A helical minibinder against a bacterial VOC domain-containing protein

The binder covers a largely helical surface of the target, a bacterial VOC domain-containing protein whose sequence here may represent a single domain. Charged side chains lie on one side of this patch, and aromatic and aliphatic ones on the other. The binder has 74 residues and meets the target with two helices. All structures and outcomes here are computed, so each statement about binding is a prediction and none is a measurement.

Target sequence: MKISHVAIWTRDLEVMRDFYCTYFHGMANEKYVNERKGFESYFLRLDGETSIELMRRVDITGVPAAGATGYAHIAFDAGSKEAVDNMTARLAASGLTHIDGPRTTGDGYYESVFLDPEGNMIEITC

Starting binder sequence: NPNSKYSPAERAALNQRLARLKPQRSRAYKRLMAARRALKANPTEENRAAVERLKRRHFKILAQVMDVLTKLSQ

Co-folded model of the target and the binder:
């Protein structure tokens, strides 16, 4: 059993595609459009087999709630401590909310924690 | 929201800036994609240099968009 993809509702679909493609080397497919439902999506391929699905629908207007149960974050494997440090500097210089790190966690990961442009938690780890 | 970091007037200014930046981001993205297609069709040093220049321009505009979106989320 493998994770095929993870899906993110977005408010600004095109900006979120640009973010993940630019910073995480995502490669977007052609946009899927269902005009009747007011739905649009991209699938982004990263270096691994798991994809990110970015979705927008006209009725989705909520934002991530602090302290809610459920999906917490997506962790991205940068491959080395140097890559984590470089990504941390790039994301911080772009004005994203920096939550924590970079530091070695109690379970042995070296990681940095941010919110993406729409407030979803992401980790840059190795 | 009384806990918002920015006043209604400041939020309006951030939204106005976002409205100006989004078309610039879209145009920069389209120009970069066109330059990448041209490089793939004809791999010259001129076309490589165009891709690198347009990557830097797109990155700069995208970073400004993300900064505004982050502020609006506060």
């Amino acid at each position: 059993m493998k994770i095929s993809h993870v899906a993110i509702w977005t408010r600004d679909l095109e900006v979120m595609r640009d973010f993940y493609c630019t910073y995480f080397h995502g490669m977007a497919n052609e946009k899927y459009v269902n005009e009747r439902k007011g739905f649009e999506s991209y699938f982004l391929r990263l270096d691994g087999e798991t994809s990110i699905e970015l979705m927008r629908r006209v009725d989705i207007t909520g934002v991530p709630a602090a302290g809610a149960t459920g999906y917490a974050h997506i962790a991205f494997d940068a491959g080395s401590k140097e890559a984590v440090d470089n990504m941390t500097a790039r994301l911080a210089a772009s004005g994203l909310t920096h939550i924590d790190g970079p530091r070695t966690t109690g379970d042995g990961y070296y990681e940095s924690v941010f919110l993406d442009p729409e407030g979803n938690m992401i980790e840059i780890t190795c | 929201n009384p806990n918002s970091k920015y006043s209604p007037a400041e939020r309006a200014a951030l939204n106005q800036r976002l409205a100006r930046l989004k078309p610039q981001r879209s145009r920069a993205y389209k120009r970069l994609m066109a330059a990448r297609r041209a490089l793939k069709a004809n791999p010259t040093e001129e076309n490589r240099a165009a891709v690198e220049r347009l990557k830097r321009r797109h990155f700069k505009i995208l970073a400004q968009v993300m900064d505004v979106l982050t502020k609006l989320s506060q």

Every replacement is made in the binder, and residues named in three-letter form belong to the target unless assigned to the binder. Each trial modifies the best design so far, and its replacements are carried forward only after a predicted gain.

Trial 1 combines Y29Q, H58R, L69Q and T70F. The binder's Tyr29 lies against Arg17 and Asp18, its His58 hydrogen-bonds to Asp18, its Leu69 grazes Val15 and Pro117, and its Thr70 rests on Leu96. The result is a large predicted loss. The variant cannot be placed reliably on the target, perhaps because the contacts around Asp18 and Leu96 are disturbed together.

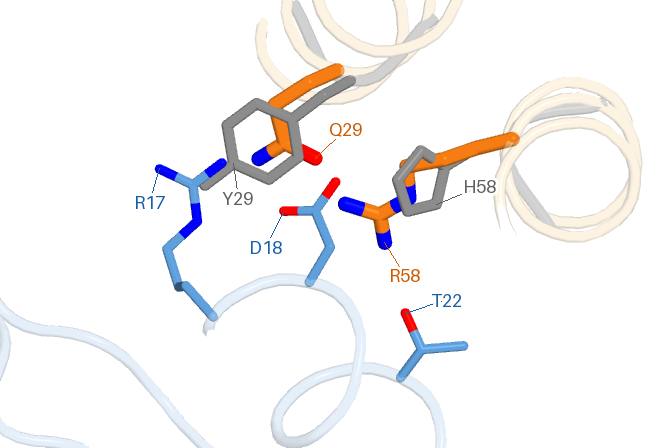
H58R and Y29Q overlaid on the earlier pose near Arg17, Asp18 and Thr22, with old side chains gray, new ones orange and target residues blue. In every panel, a dashed line is a polar contact in that particular model; the discussion ignores those that don't recur across predictions.

Trial 2 makes L62R and T70L, where the binder's leucine sits against Asp18 and Thr22 and its threonine against Leu96. A large predicted loss follows, with no dependable binding geometry. Arginine may be too long for the central position 62, even with an acid nearby.

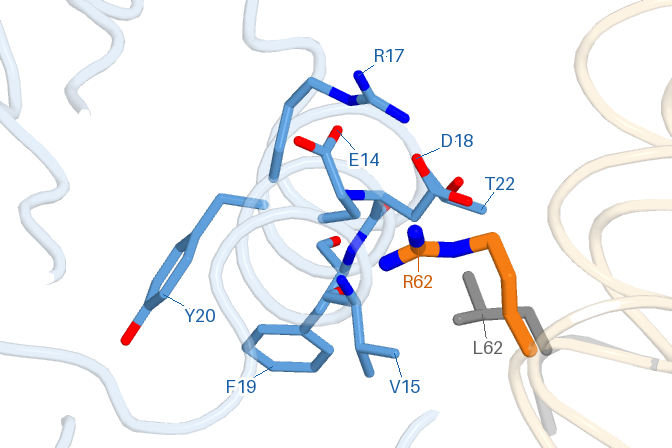
L62R overlaid on the earlier pose near Val15, Asp18, Phe19 and Thr22.

Trial 3 pairs Y29R with T70S, replacing the tyrosine beside Arg17 and Asp18 and the threonine on Leu96. This gives a predicted gain, and both replacements are kept. The binder's Arg29 forms a salt bridge with Asp18, although it also lies against the like-charged Arg17. Its Ser70 hydrogen-bonds to Thr97 and the backbone of Gly95. Its Leu69 settles against Pro117, while its His58 retains the bond to Asp18 but fits less closely. The new polar links plausibly explain the gain, though their shares cannot be separated.

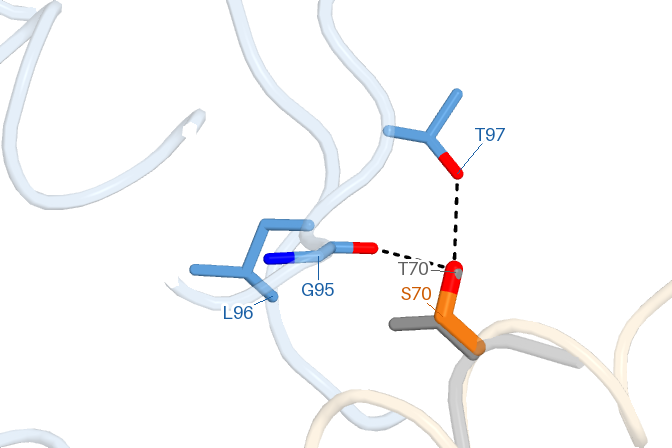
T70S beside Gly95, Leu96 and Thr97.

Trial 4 introduces L32W and H58Y. The binder's Leu32 has no persistent target contact, and its His58 bonds to Asp18. The pair brings a large predicted loss. No trustworthy complex emerges, so there are no new contacts to explain why.

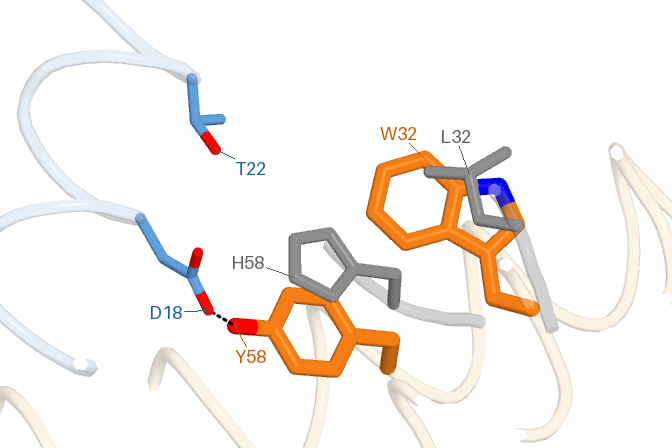
H58Y and L32W, shown with Asp18 and Thr22.

Trial 5 makes R25E, R29W, H58K and S70N. Both binder arginines form salt bridges with Asp18, the histidine hydrogen-bonds to it, and the serine bonds to Gly95 and Thr97. The predicted loss is large, and the binder's placement is uncertain. Removing the salt bridges while putting a glutamate near Glu14 and Asp18 probably makes a poor charge match.

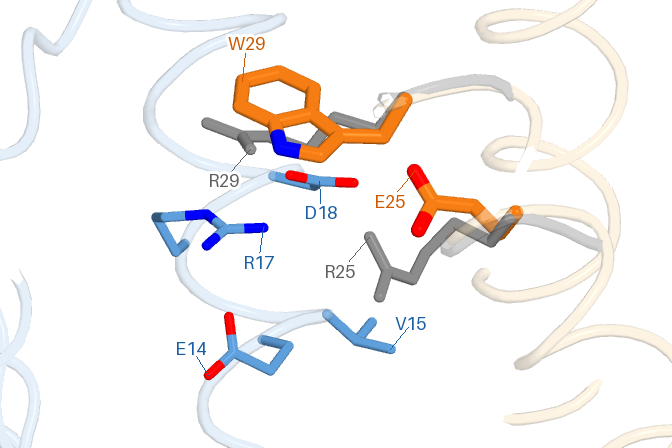
R25E and R29W overlaid on the earlier pose near Glu14, Val15, Arg17 and Asp18.

In trial 6, R25L, R29Y and H58Q replace the same arginines and histidine around Asp18. They produce a large predicted loss, leaving no credible pose. Changing all these polar partners of the aspartate at once may cost too much, but that says little about any single replacement.

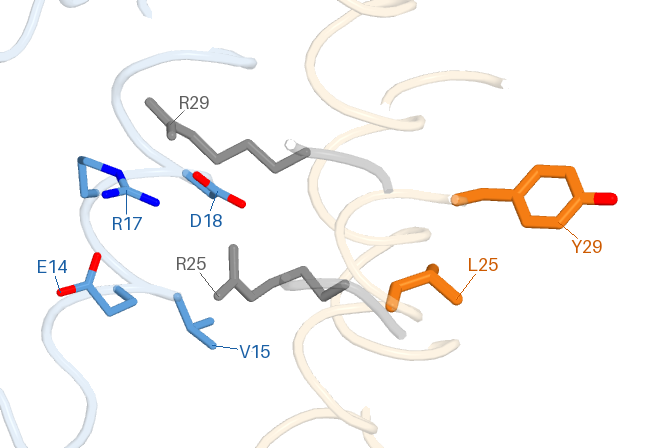
R29Y and R25L overlaid on the earlier pose near Glu14, Val15, Arg17 and Asp18.

Trial 7 combines K22N and M66Y. The binder's Lys22 forms a salt bridge with Asp12, and its Met66 nestles among Phe19, Tyr23 and Pro117. A large loss is predicted, with no well-defined complex. Asparagine lacks the lysine's charge and reach, and a rigid tyrosine may not fit where flexible methionine does.

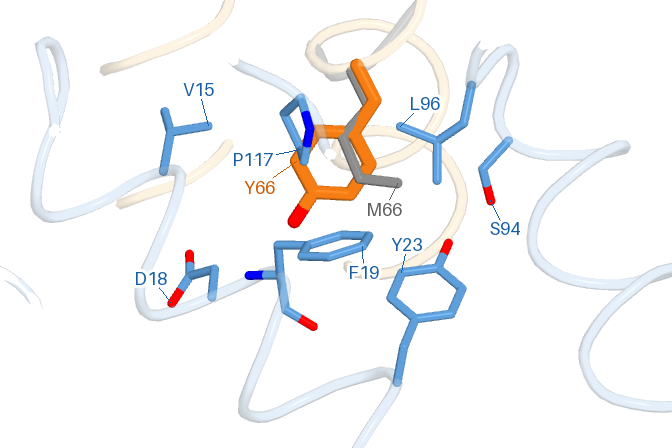
M66Y among Phe19, Tyr23, Leu96 and Pro117.

Trial 8 makes H58R, F59L and S70H. The histidine being replaced bonds to Asp18, the phenylalanine leans on Thr22 and Tyr23, and the serine bonds to Gly95 and Thr97. The outcome is a large predicted loss, and the variant finds no reliable position. One possible cause is that histidine is too bulky to reproduce the serine's bonds to the target loop.

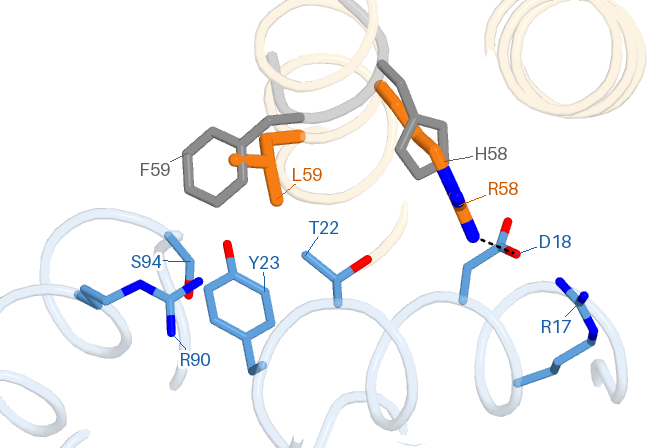
F59L and H58R near Asp18, Thr22 and Tyr23.

Trial 9 pairs R25Q with M66S, exchanging an arginine that touches Glu14, Val15 and Asp18 and the methionine among Phe19, Tyr23 and Pro117. Predicted binding suffers a large loss, and the pose is unresolved. A small polar serine would probably leave the hydrophobic hollow unfilled, while glutamine gives up a salt bridge.

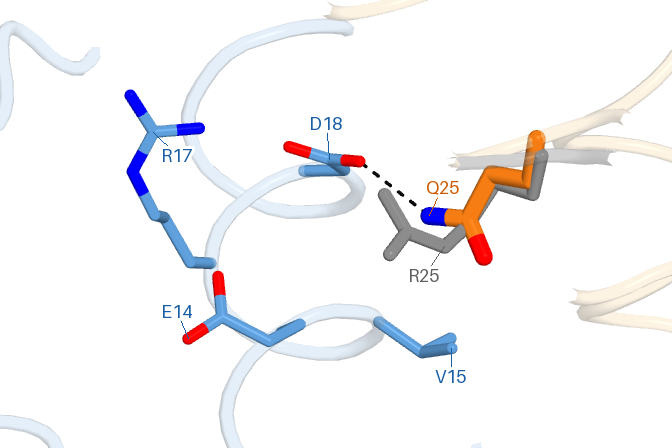
R25Q near Glu14, Val15, Arg17 and Asp18.

Trial 10 introduces F59W, V65F and M66F. The binder's Phe59 covers Thr22 and Tyr23, its Val65 meets Val15, and its Met66 contacts Phe19, Tyr23 and Pro117. The changes amount to a large predicted loss, without a convincing complex. All of them preserve hydrophobicity but add bulk, which may hold the binder's second helix away from the target.

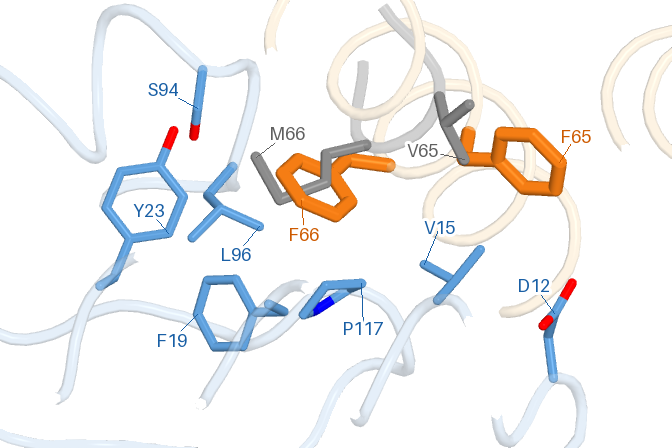
M66F and V65F near Val15, Phe19, Tyr23 and Pro117.

Trial 11 makes H58N, F59L, M66K and Q74N. In order, the old residues bond to Asp18, rest on Thr22 and Tyr23, fill the hollow by Phe19, and brush Thr97. The variant shows a large predicted loss and cannot be positioned with confidence. Burying a lysine's charge in that hollow is a likely contributor.

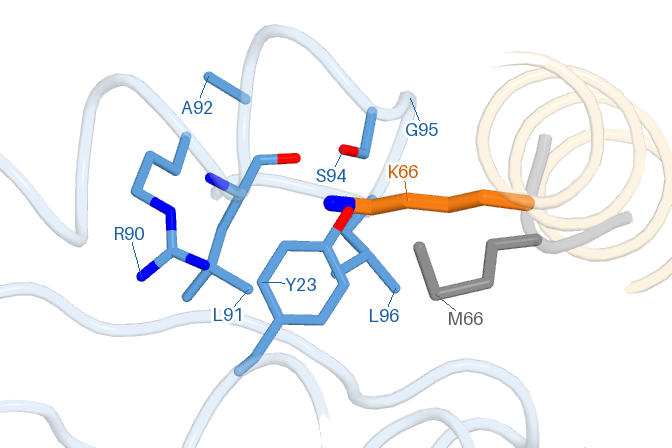
M66K overlaid on the earlier pose near Tyr23, Ser94 and Leu96.

Trial 12 combines R25Y, L62N, A63S and V65M. The binder's Arg25 pairs with Asp18, its Leu62 lies on Asp18 and Thr22, its Ala63 on Ser94, and its Val65 on Val15. The prediction is a large loss, with no settled arrangement on the target. So much of the central contact surface changes that no single cause stands out.

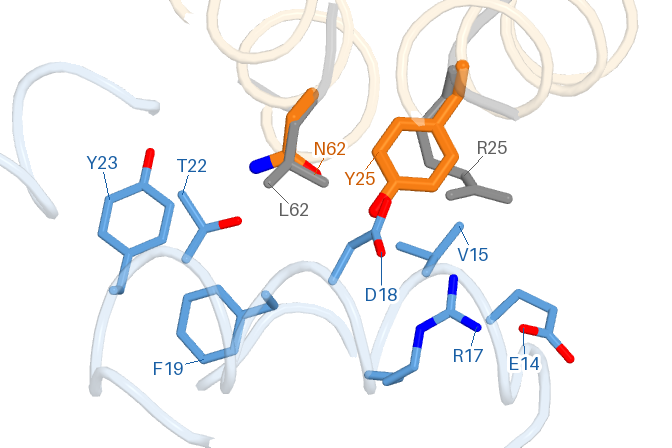
R25Y and L62N overlaid on the earlier pose near Val15, Asp18 and Thr22.

Trial 13 makes R25L, F59M and D67L. The arginine touches Glu14 and Val15 and pairs with Asp18, the phenylalanine covers Thr22 and Tyr23, and the aspartate skims Ser94 and Gly95. A predicted gain results, and all three are carried forward. The binder's Leu25 only grazes Val15 and Asp18, its Met59 preserves the phenylalanine's contacts, and its Leu67 has no lasting partner. Its Arg29 adds a salt bridge and a backbone hydrogen bond with Glu14, and its His58 closes against Asp18, though its Ser70 loses the bond to Gly95. Removing the arginine at 25 may relieve repulsion from Arg17 while the one at 29 still serves the acids. That would fit the loss in trial 6, where R25L came with removal of the second arginine.

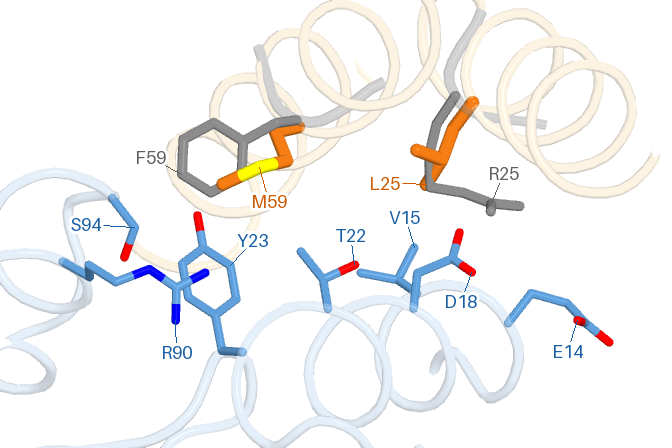
F59M and R25L near Val15, Asp18, Thr22 and Tyr23.

Trial 14 introduces P23V, R36H and H58Y. The binder's Pro23 and Arg36 make no regular target contact, while its His58 touches and bonds to Asp18. The set yields a predicted loss. The new tyrosine hydrogen-bonds to Asp18 and Thr22, the other new residues stay clear of the target, and the binder's Lys22 reaches Val15. Its Arg29 loses its links to Glu14, which may contribute, but the contacts do not clearly explain the result.

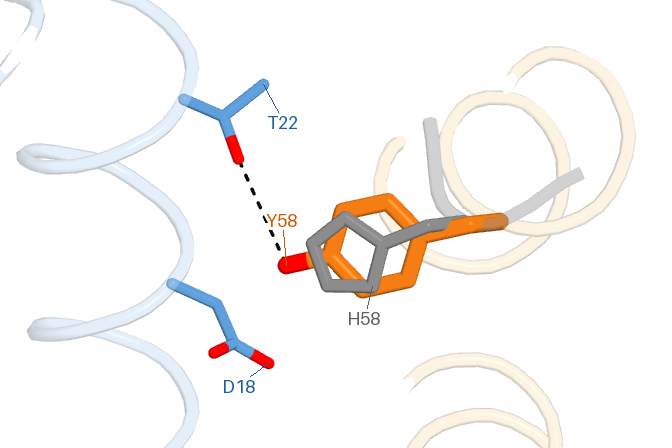
H58Y beside Asp18 and Thr22.

Trial 15 makes K22H, M59W, A63L and M66I. The lysine pairs with Asp12, the methionine at 59 rests on Thr22 and Tyr23, and the alanine lightly meets Ser94. The methionine at 66 contacts Phe19, Tyr23, Ser94, Leu96 and Pro117. A loss is predicted. The binder's His22 offers Asp12 a hydrogen bond in place of the salt bridge, its Trp59 bonds to Tyr23 but leaves Thr22, and its Leu63 presses on Ser94. Its Ile66 misses Phe19 and Ser94, and its Arg29 lets go of Glu14 and Arg17. Weaker charge pairing and a less completely filled hollow are plausible causes.

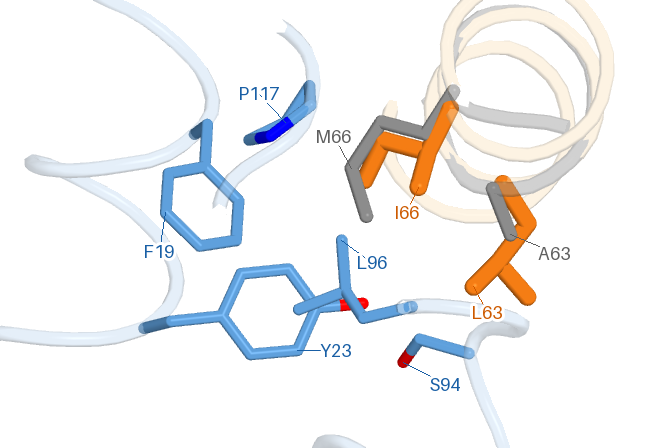
M66I and A63L near Phe19, Tyr23, Ser94, Leu96 and Pro117.

Trial 16 combines L32W, E52R, H58Y and L62T. The binder's Leu32 and Glu52 lack persistent target contacts, its His58 bonds to Asp18, and its Leu62 lies on Asp18 and Thr22. Together they give a predicted gain and are retained. The binder's Trp32 reaches Met27, its Tyr58 bonds to Asp18 and rests against Cys21, and its Thr62 keeps the leucine's contacts while adding a hydrogen bond to Thr22. Its Arg52 stays off the target. Elsewhere, the binder's Leu25 settles on Asp18, and its Leu67 and Ser70 bond to the backbones of Ser94 and Gly95, respectively, although its Arg29 loses its salt bridges. Since L32W and H58Y gave a large predicted loss in trial 4, their value appears to depend on their surroundings. The smaller threonine may let the aromatic rings seat properly.

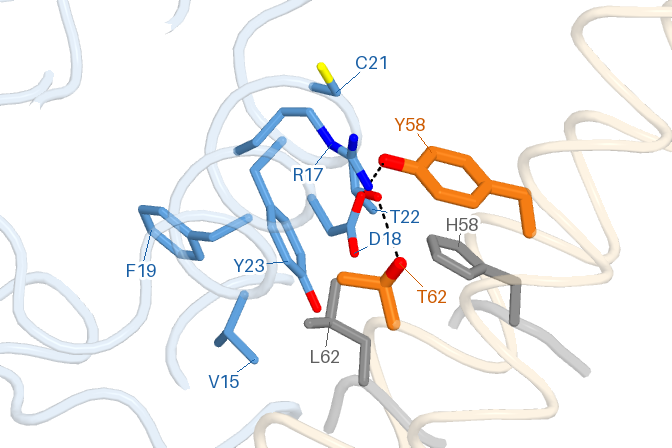
L62T and H58Y near Asp18, Cys21 and Thr22.

Trial 17 pairs T62L with L67E. The threonine touches Asp18 and bonds to Thr22, and the leucine lies against Ser94, bonding to it backbone to backbone. The consequence is a large predicted loss. The pose shifts: the binder's Leu62 still meets Asp18 and Thr22 but cannot form the side-chain hydrogen bond, and its Glu67 leaves the target. Its Tyr58 moves from Cys21 to Thr22, its Leu25 slips off Asp18, and its Arg29 trades contact with Arg17 for a salt bridge with Asp18. This supports a role for the threonine in seating the tyrosine, though the glutamate could also be responsible.

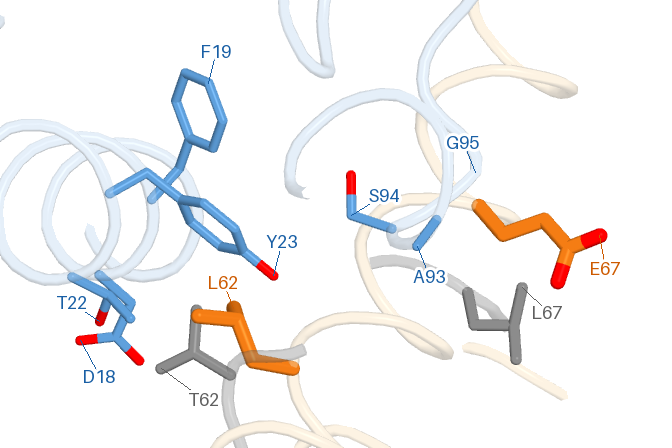
T62L and L67E near Asp18, Thr22, Ser94 and Gly95.

Trial 18 makes R36P, Y58V, L69M and S70D. The binder's Arg36 now rests on Met27, its Tyr58 engages Asp18 and Cys21, its Leu69 brushes Val15, and its Ser70 bonds to the Gly95 backbone. The predicted loss is large, and no reliable pose remains. Proline probably disrupts the first helix, valine cannot bond to Asp18, and aspartate is a poor substitute for a hydroxyl that can donate a hydrogen bond.

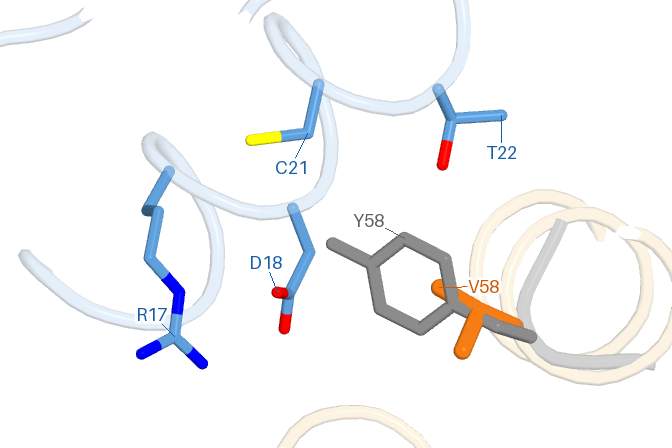
Y58V overlaid on the earlier pose near Arg17, Asp18, Cys21 and Thr22.

The best design overall comes from trial 16, with a confidently modelled interface and a large predicted gain over the start. It carries R25L, Y29R, L32W, E52R, H58Y, F59M, L62T, D67L and T70S.

Final binder sequence: NPNSKYSPAERAALNQRLARLKPQLSRARKRWMAARRALKANPTEENRAAVRRLKRRYMKITAQVMLVLSKLSQ

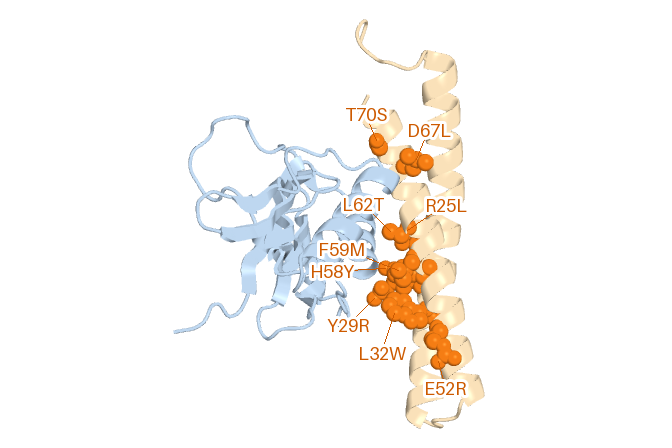
The final complex, with the target pale blue, the binder pale orange and side chains that differ from the start as orange spheres.

Because replacements always come in groups, this target's preferences are inferred from combinations. The predictions favor a second binder helix with flexible methionine at 66 against Phe19, Leu96 and Pro117, and methionine at 59 on Thr22. They favor a hydrogen-bond donor at 58 for Asp18, with tyrosine preferred only in the setting that includes a small hydroxyl side chain at 62, bonded to Thr22. Leucine at 67 and serine at 70 suit the edge formed by Ser94 and Gly95. On the first helix, they favor lysine at 22 for Asp12, leucine at 25 with arginine retained at 29, and the large surfaces of tryptophan at 32 and arginine at 36 against Met27. They disfavor aromatic, polar or charged residues at 66, arginine at 62, bulky or acidic residues at 70, proline at 36, and changing all the polar partners of Asp18 at once.